The binder covers a patch made mostly of loops on a zinc ribbon domain-containing protein from Acinetobacter baumannii. Aromatic and proline side chains lie at one end, a lysine-bearing loop runs through the middle, and strands with aliphatic residues and an arginine form the other end. The binder is a 64-residue minibinder with two helices.

Target sequence: MAVFFAVVGKIAGPSKPEKVASSQETTQDASVTSEPTKKENWINHVSKDEMRGTETRATRTISTNEADFEFPYNGGSNLVLTVRKGNGGTDLILNITKGQFICSSFDGCKVNFKFDSGKIQTVTMVGSDTHDTDILFVESEKTTKMLIQKLKESKKLIIEPSFFQEGTKQFTFDVEGFQEP

Starting binder: MFDFFRGRDYEEYRQNLEGLLDYTRKQLKEAGSEEERKAILEEYELHARGLYNNYLFKAYNLGQ

This is the structural model for those sequences.
């Protein structure tokens, strides 16, 4: 219990530094802009590696609904969507706040995406190198670019992953206001 | 409502883990073979790891 409590001043878990400076620049236009058009669906993050002079930018949004999982994952679960851009390219990442993703031994890590009223798109995803069960990445760069374009054009996204001992669950996102990091 | 991400996330994790421990203890009490005990402990380890990873992501990536 005490071994995994947060260490003062540093997060060094298996994930990359996802703790980014939040830029709360809410004004894109100095003219008379109506406050109701402001969108805060996406929270931006910046992580810098000063030793190497590199930088990772990410934007993140959380599902508007929670899924109910069975014991021991009681208390509601959100799906979290991250688009992360670094020197090595761009990743589209899913995290689950309670529960564990599972890939079918026959179908692999297939996750359904539906933008607005569009067609259901089955996306191939992969787990982390460190076998973390709470994270998935879109496998191909081609698919990542296509999904990013869809995010720019869409207001709503439904994502439907599979979960260990829980079957599939649907998570809805308000994706309006997406800007590439 | 106040948002105490780290404190609340830790308490939620602790409660879920305590439930898992209590459940596992009861299952071990009713187990009739070493094979059953091994399976119970493997399931415990799988869920304990899941709960810990869920907590870490929330505490360090969604906290403000």
């Amino acid at each position: 219990m005490a071994v995994f409590f947060a260490v003062v001043g540093k997060i060094a878990g298996p994930s990359k530094p996802e703790k980014v400076a939040s830029s709360q620049e809410t004004t894109q236009d100095a003219s008379v802009t109506s406050e109701p058009t402001k969108k805060e669906n996406w929270i931006n993050h910046v992580s810098k590696d000063e030793m190497r002079g590199t930088e990772t930018r990410a934007t993140r949004t959380i599902s508007t609904n929670e899924a109910d999982f069975e014991f021991p994952y009681n208390g509601g679960s959100n799906l979290v969507l991250t688009v992360r851009k670094g020197n090595g390219g761009t990743d589209l990442i899913l995290n689950i706040t309670k529960g564990q993703f599972i890939c079918s031994s026959f179908d692999g890590c297939k996750v359904n995406f539906k933008f607005d009223s569009g067609k259901i798109q089955t996306v191939t995803m992969v787990g982390s190198d460190t076998h973390d069960t709470d994270i998935l990445f879109v496998e191909s760069e081609k698919t990542t670019k296509m999904l990013i374009q869809k995010l720019k054009e869409s207001k709503k996204l439904i994502i439907e992953p599979s979960f260990f001992q829980e079957g599939t669950k649907q998570f809805t996102f308000d994706v309006e206001g997406f800007q590439e990091p | 409502m106040f948002d105490f991400f780290r404190g609340r996330d830790y308490e939620e994790y602790r409660q879920n883990l305590e439930g898992l421990l209590d459940y596992t203890r009861k299952q071990l009490k009713e187990a009739g073979s070493e094979e059953e005990r091994k399976a119970i402990l493997e399931e415990y380890e799988l869920h304990a790891r899941g709960l810990y990873n869920n907590y870490l992501f929330k505490a360090y990536n969604l906290g403000q």

All structures and binding effects here are computed judgments of a modelled interface, and none is measured. Each step makes one or more substitutions in the template, meaning the best design so far, and is compared with it.

At the start, the binder's first helix meets target Phe71, Pro72 and Lys98. Its second helix makes most of the contacts, running from target Tyr73 and Phe164, across the loop from Thr97 to Gln100, to Val80, Ile62 and Arg60.

The first step changes Phe57 to Val in the binder's second helix, and the predicted association is strongly disfavored relative to the template. The phenyl ring lies against target Val80, Asn95 and Thr97, whereas the valine variant cannot be placed reliably on the target. Valine is also hydrophobic, but probably too short to cover that surface.

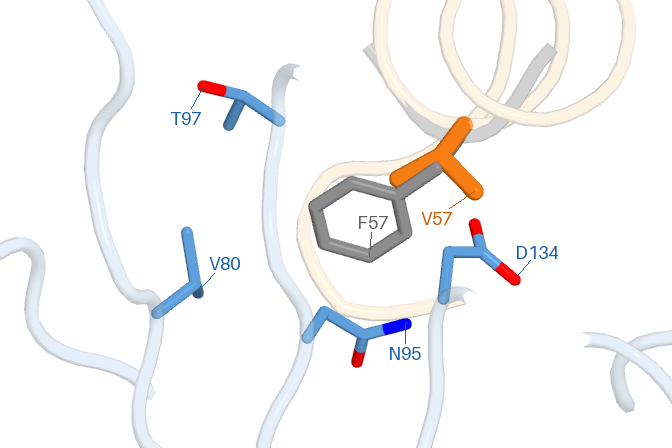
Phe57 to Val near target Val80, Asn95 and Thr97, with the old side chain gray, the new one orange and target residues blue. Each close-up shows one of several predicted models, with close polar atoms joined by dashes; only those that persist from model to model count as bonds in the text.

With His47 to Leu, also in the second helix, the binder is predicted to engage the target more strongly than the template does. Histidine packs against target Pro72, Tyr73 and Phe164 and hydrogen bonds to Tyr73 and Gln165. In a shifted pose, leucine stays against Pro72 and Tyr73, and its backbone hydrogen bonds to Tyr73. This ring-lined site may suit a nonpolar side chain well enough to outweigh the lost side-chain bonds. The variant becomes the template.

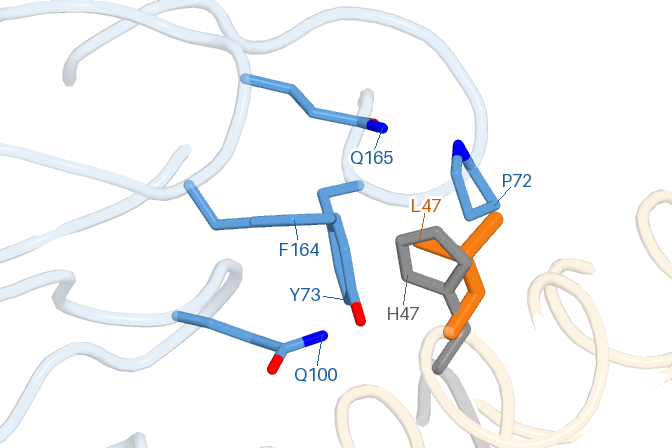
His47 to Leu beside target Pro72, Tyr73, Phe164 and Gln165.

What Arg6 to Lys does to predicted binding is essentially nothing. Neither side chain at this first-helix position holds a contact with the target, and the charge is conserved. The pose moves and binder Leu56 picks up target Lys10, without a net benefit, so Arg6 stays.

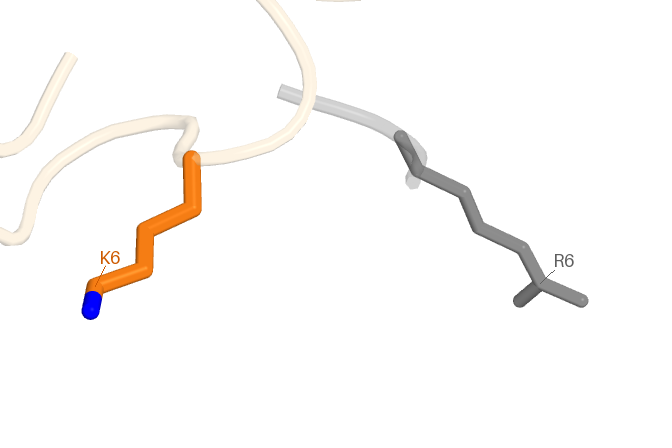
Arg6 to Lys, with no target residue near enough to show.

In the modelled complex, the Asn54 to Gln variant binds far less favorably than the template. From the second helix, asparagine hydrogen bonds to the backbone of target Ile96 and Gly99 while resting against Thr97 and Lys98. Glutamine leaves the binding arrangement uncertain. Backbone partners have little freedom to adjust, so one extra methylene probably carries the same amide out of register.

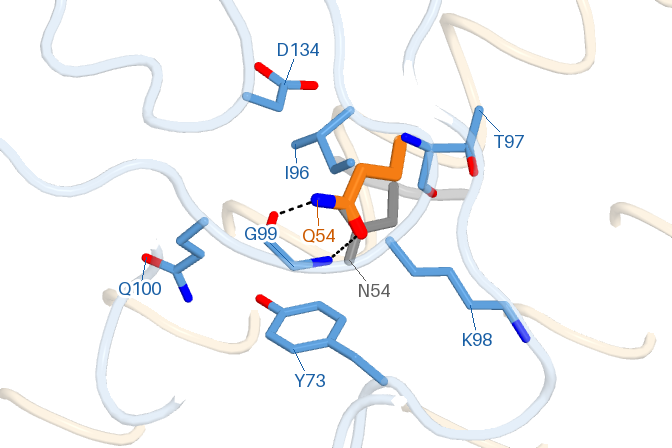
Asn54 to Gln at the target segment from Ile96 to Gln100.

Phe57 to His is a probable impairment, and a large one. The pose changes, and the side chain leaves target Val80, Asn95 and Thr97 for Asp132, Asp134 and Ile135, hydrogen bonding to Asp134. The new bond evidently does not repay the lost packing. Taken with valine, this suggests the position needs both size and nonpolar character.

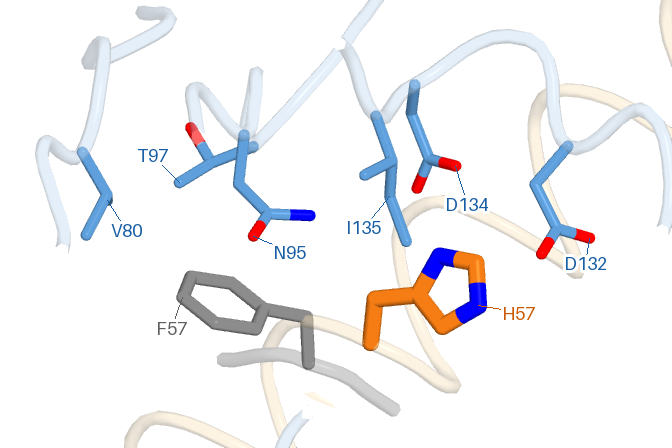
Phe57 to His with target Val80, Asn95, Thr97, Asp132, Asp134 and Ile135.

The Asn61 to Asp variant's predicted binding parallels the template's. Near the end of the second helix, asparagine hydrogen bonds to and packs against target Arg60, while aspartate forms a salt bridge with it. The pose adjusts, bringing binder Phe57 against Arg60 and binder Leu62 against target Val80. Exposed charges give up favorable hydration when they pair, which may explain the even trade. Asn61 is retained.

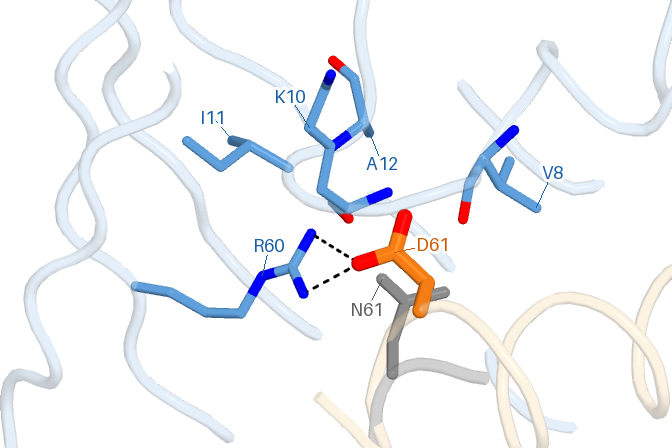
Asn61 to Asp near target Arg60, Lys10 and Ile11.

For the binder carrying Asn16 to His, the computed association is heavily disfavored. In the template this first-helix asparagine only brushes target Pro72, Asn74 and Lys98, yet the histidine variant finds no dependable placement. A ring may fit poorly between those loops, though such light contacts hardly explain so large an effect.

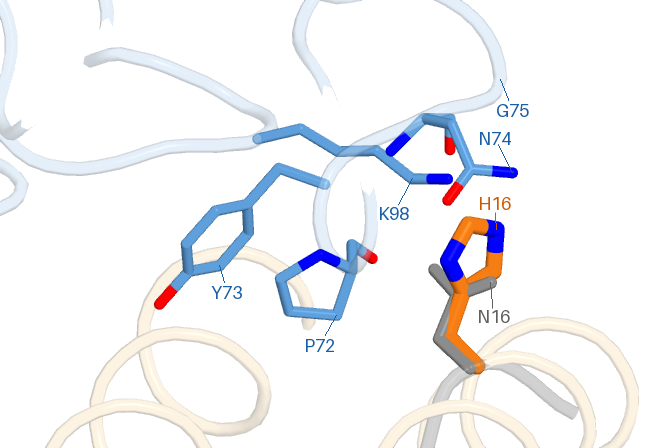
Asn16 to His near target Pro72, Asn74 and Lys98.

The Phe4 to Val variant is expected to engage the target about as strongly as the template. The pose shifts, but neither residue, early in the first helix, makes a lasting target contact. This ring appears dispensable for binding, unlike binder Phe57. The template is unchanged.

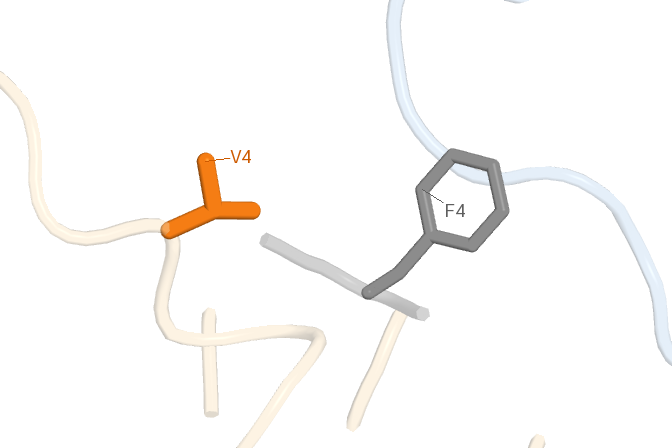
Phe4 to Val, with no target residue within drawing range.

What Leu56 to Ser does to predicted binding is reduce it sharply. Leucine has no consistent target contact in the template, yet with serine no credible complex emerges, so the contacts do not explain the result. Serine is smaller and less helix-friendly, and might unsettle the second helix between binder Asn54 and Phe57.

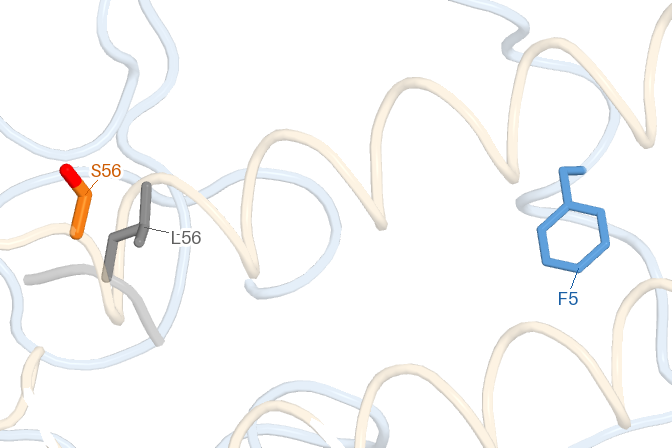
Leu56 to Ser, shown with target Phe5.

The next step combines Met1 to Ile, Asn16 to Lys, Tyr23 to Phe and Leu47 to Phe, and in the model this variant binds much less favorably than the template. Met1 makes no regular contact, Asn16 lies near target Lys98, Tyr23 rests on target Phe71, and Leu47 sits on target Pro72 and Tyr73. The variant has no trustworthy pose. Lysine could repel Lys98, or phenylalanine could crowd the Leu47 site, but no single substitution can be blamed.

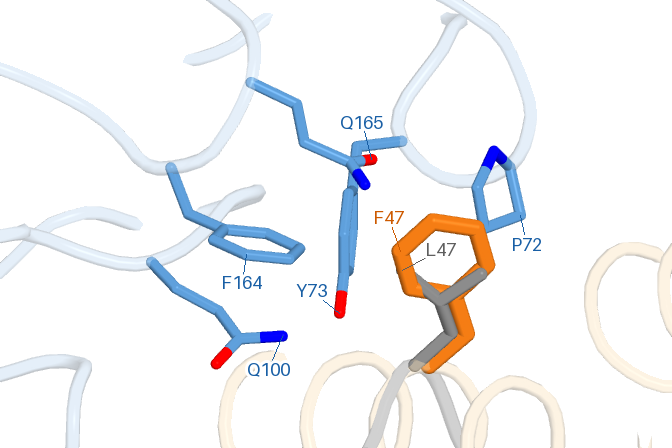
Leu47 to Phe beside target Pro72, Tyr73 and Phe164.

Asp9 to Val is a probable improvement in binding. Neither residue at this first-helix position keeps contact with the target. Farther away, binder Leu62 gains packing on target Val80, while binder Asn61 loses its packing on target Arg60. The effect seems indirect, and these contacts do not settle its cause. Val9 is carried forward.

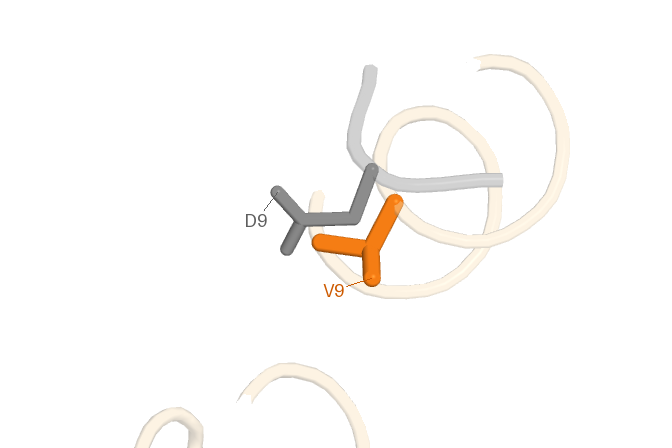
Asp9 to Val, with no target residue close enough to appear.

The Leu20 to Trp variant's predicted binding underperforms the template's by a wide margin. Leucine, in the first helix, packs on target Pro72. Tryptophan reaches both Phe71 and Pro72, but the binder shifts. The indole probably needs more room than the site offers, so touching more of the target need not mean fitting it better.

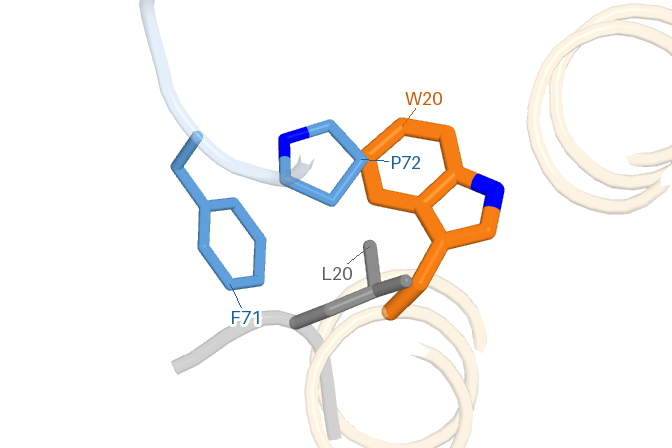
Leu20 to Trp against target Phe71 and Pro72.

For the binder carrying Phe4 to Glu, Phe5 to Tyr, Gly7 to Lys and Asn16 to Asp, all in the first helix, the predicted association is favored over the template. The first three positions have no stable target contact before or after. Position 16 goes from grazing target Pro72 and Lys98 to a salt bridge with Lys98. As the pose shifts, binder Phe57 gains target Arg60 and binder Glu12 loses its packing on Lys98.

The salt bridge is an appealing explanation, but replacing glycine could also steady the helix, and the credit cannot be divided. All four substitutions enter the template.

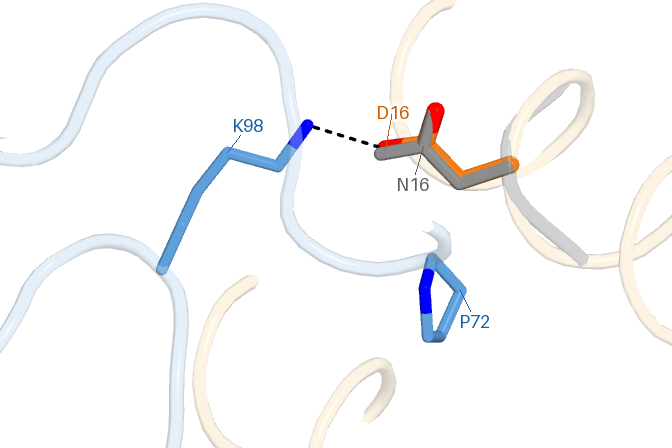
Asn16 to Asp beside target Pro72 and Lys98.

A variant with Lys38 to Arg, Glu45 to Asp, Tyr60 to Phe and Asn61 to Glu, all in the second helix, is predicted to engage the target as strongly as the template. Positions 38 and 45 stay out of regular contact, and position 60 trades a faint touch on target Pro14 for faint ones on Lys10 and Glu25. Glu61 keeps the backbone hydrogen bond to target Arg60, adds a salt bridge to it, and bonds to the backbone of target Gly13.

In the altered pose, however, binder Leu47 loses target Phe164 and binder Phe57 loses Arg60. Gains and losses may cancel, and the set is not kept.

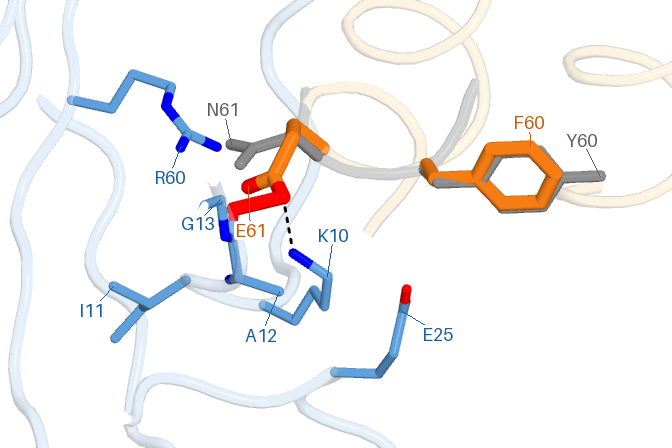
Asn61 to Glu and Tyr60 to Phe with target Lys10, Gly13, Glu25 and Arg60.

What Leu20 to Lys does to computed binding is reduce it greatly. Leucine now only skims target Phe71 and Pro72, but the lysine variant has no well-defined position on the target. A charge is probably unwelcome beside these nonpolar rings. Together with tryptophan, this points to a need for a medium-sized hydrophobic residue.

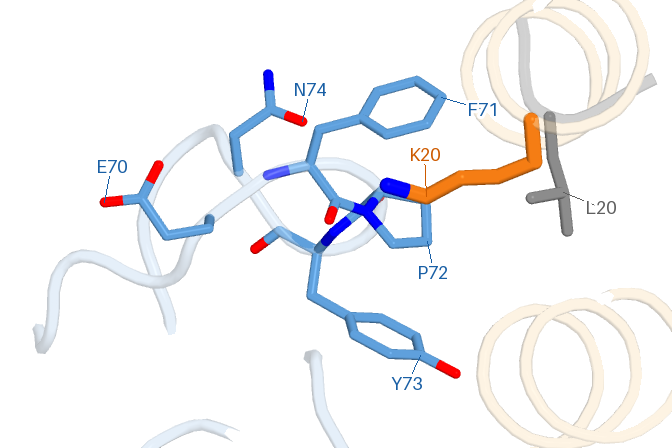
Leu20 to Lys near target Glu70, Phe71 and Pro72.

With Asp16 to Asn, Glu43 to Gln, Gly50 to Asn and Lys58 to Tyr together, the modelled binder binds far less favorably than the template. Beforehand, Asp16 pairs with target Lys98, Glu43 just reaches target Gln165, Gly50 lies lightly against target Tyr73 and Gln100, and Lys58 packs on target Thr97. Afterwards there is no reliable complex. Earlier templates tolerate Asn16, so the lost salt bridge is unlikely to be the whole story. A side chain at position 50 might obstruct close approach, but that is not tested separately.

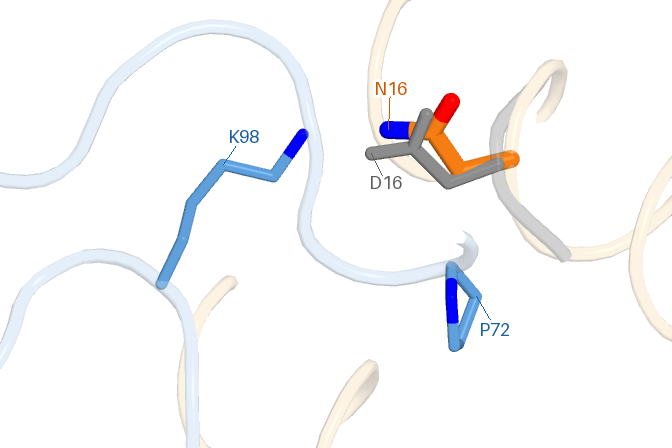
Asp16 to Asn near target Pro72 and Lys98.

Lys58 to Tyr alone is a probable impairment. Both side chains pack on target Thr97, though the pose shifts with tyrosine. Removing a positive charge near target Lys98 might seem helpful, but the flexible lysine may fit better than a rigid ring. The loss is smaller than with the preceding combination, suggesting that the other substitutions contribute there. Lys58 stays.

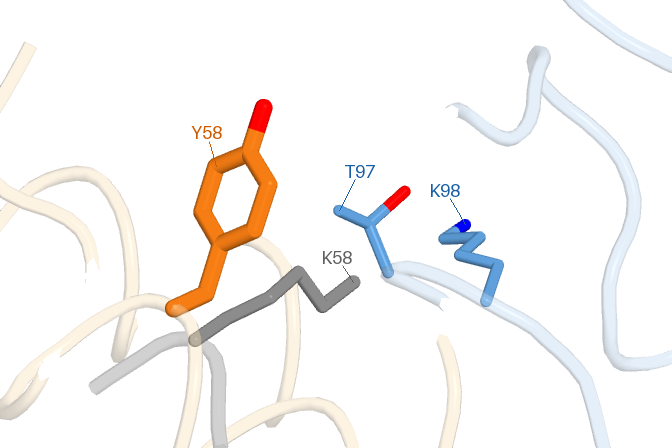
Lys58 to Tyr beside target Thr97 and Lys98.

The best design overall carries Phe4 to Glu, Phe5 to Tyr, Gly7 to Lys, Asp9 to Val, Asn16 to Asp and His47 to Leu. It is predicted to bind far better than the starting binder, with a confidently modelled interface.

Final binder: MFDEYRKRVYEEYRQDLEGLLDYTRKQLKEAGSEEERKAILEEYELLARGLYNNYLFKAYNLGQ

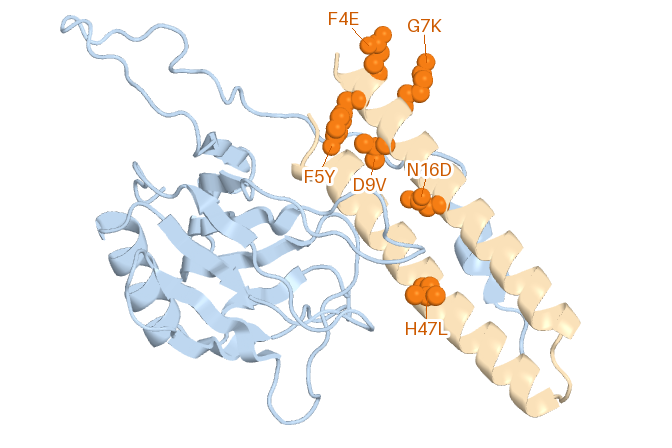
The whole final complex, with the target pale blue, the binder pale orange and the side chains that differ from the start as orange spheres.

For this target, the predictions favor an interface carried by the binder's second helix. They favor leucine at 47 against target Pro72, Tyr73 and Phe164, the short amide of Asn54 bonding to the backbone of target Ile96 and Gly99, and a large nonpolar ring at 57 over target Val80, Asn95 and Thr97. Binder Leu51 and Leu62 add hydrophobic packing, though neither is varied. In the first helix, the favored design has a leucine at 20, Tyr23 on target Phe71, and acidic Glu12 and Asp16 facing target Lys98, although Asp16's own contribution is not isolated.

The predictions argue against lengthening binder residue 54, making 57 small or polar, putting bulk or positive charge at 20, and using histidine at 16 or tyrosine at 58. They also favor keeping Leu56 despite its lack of steady contact. An acidic residue at 61 is tolerated, but pairing it with target Arg60 brings no predicted gain.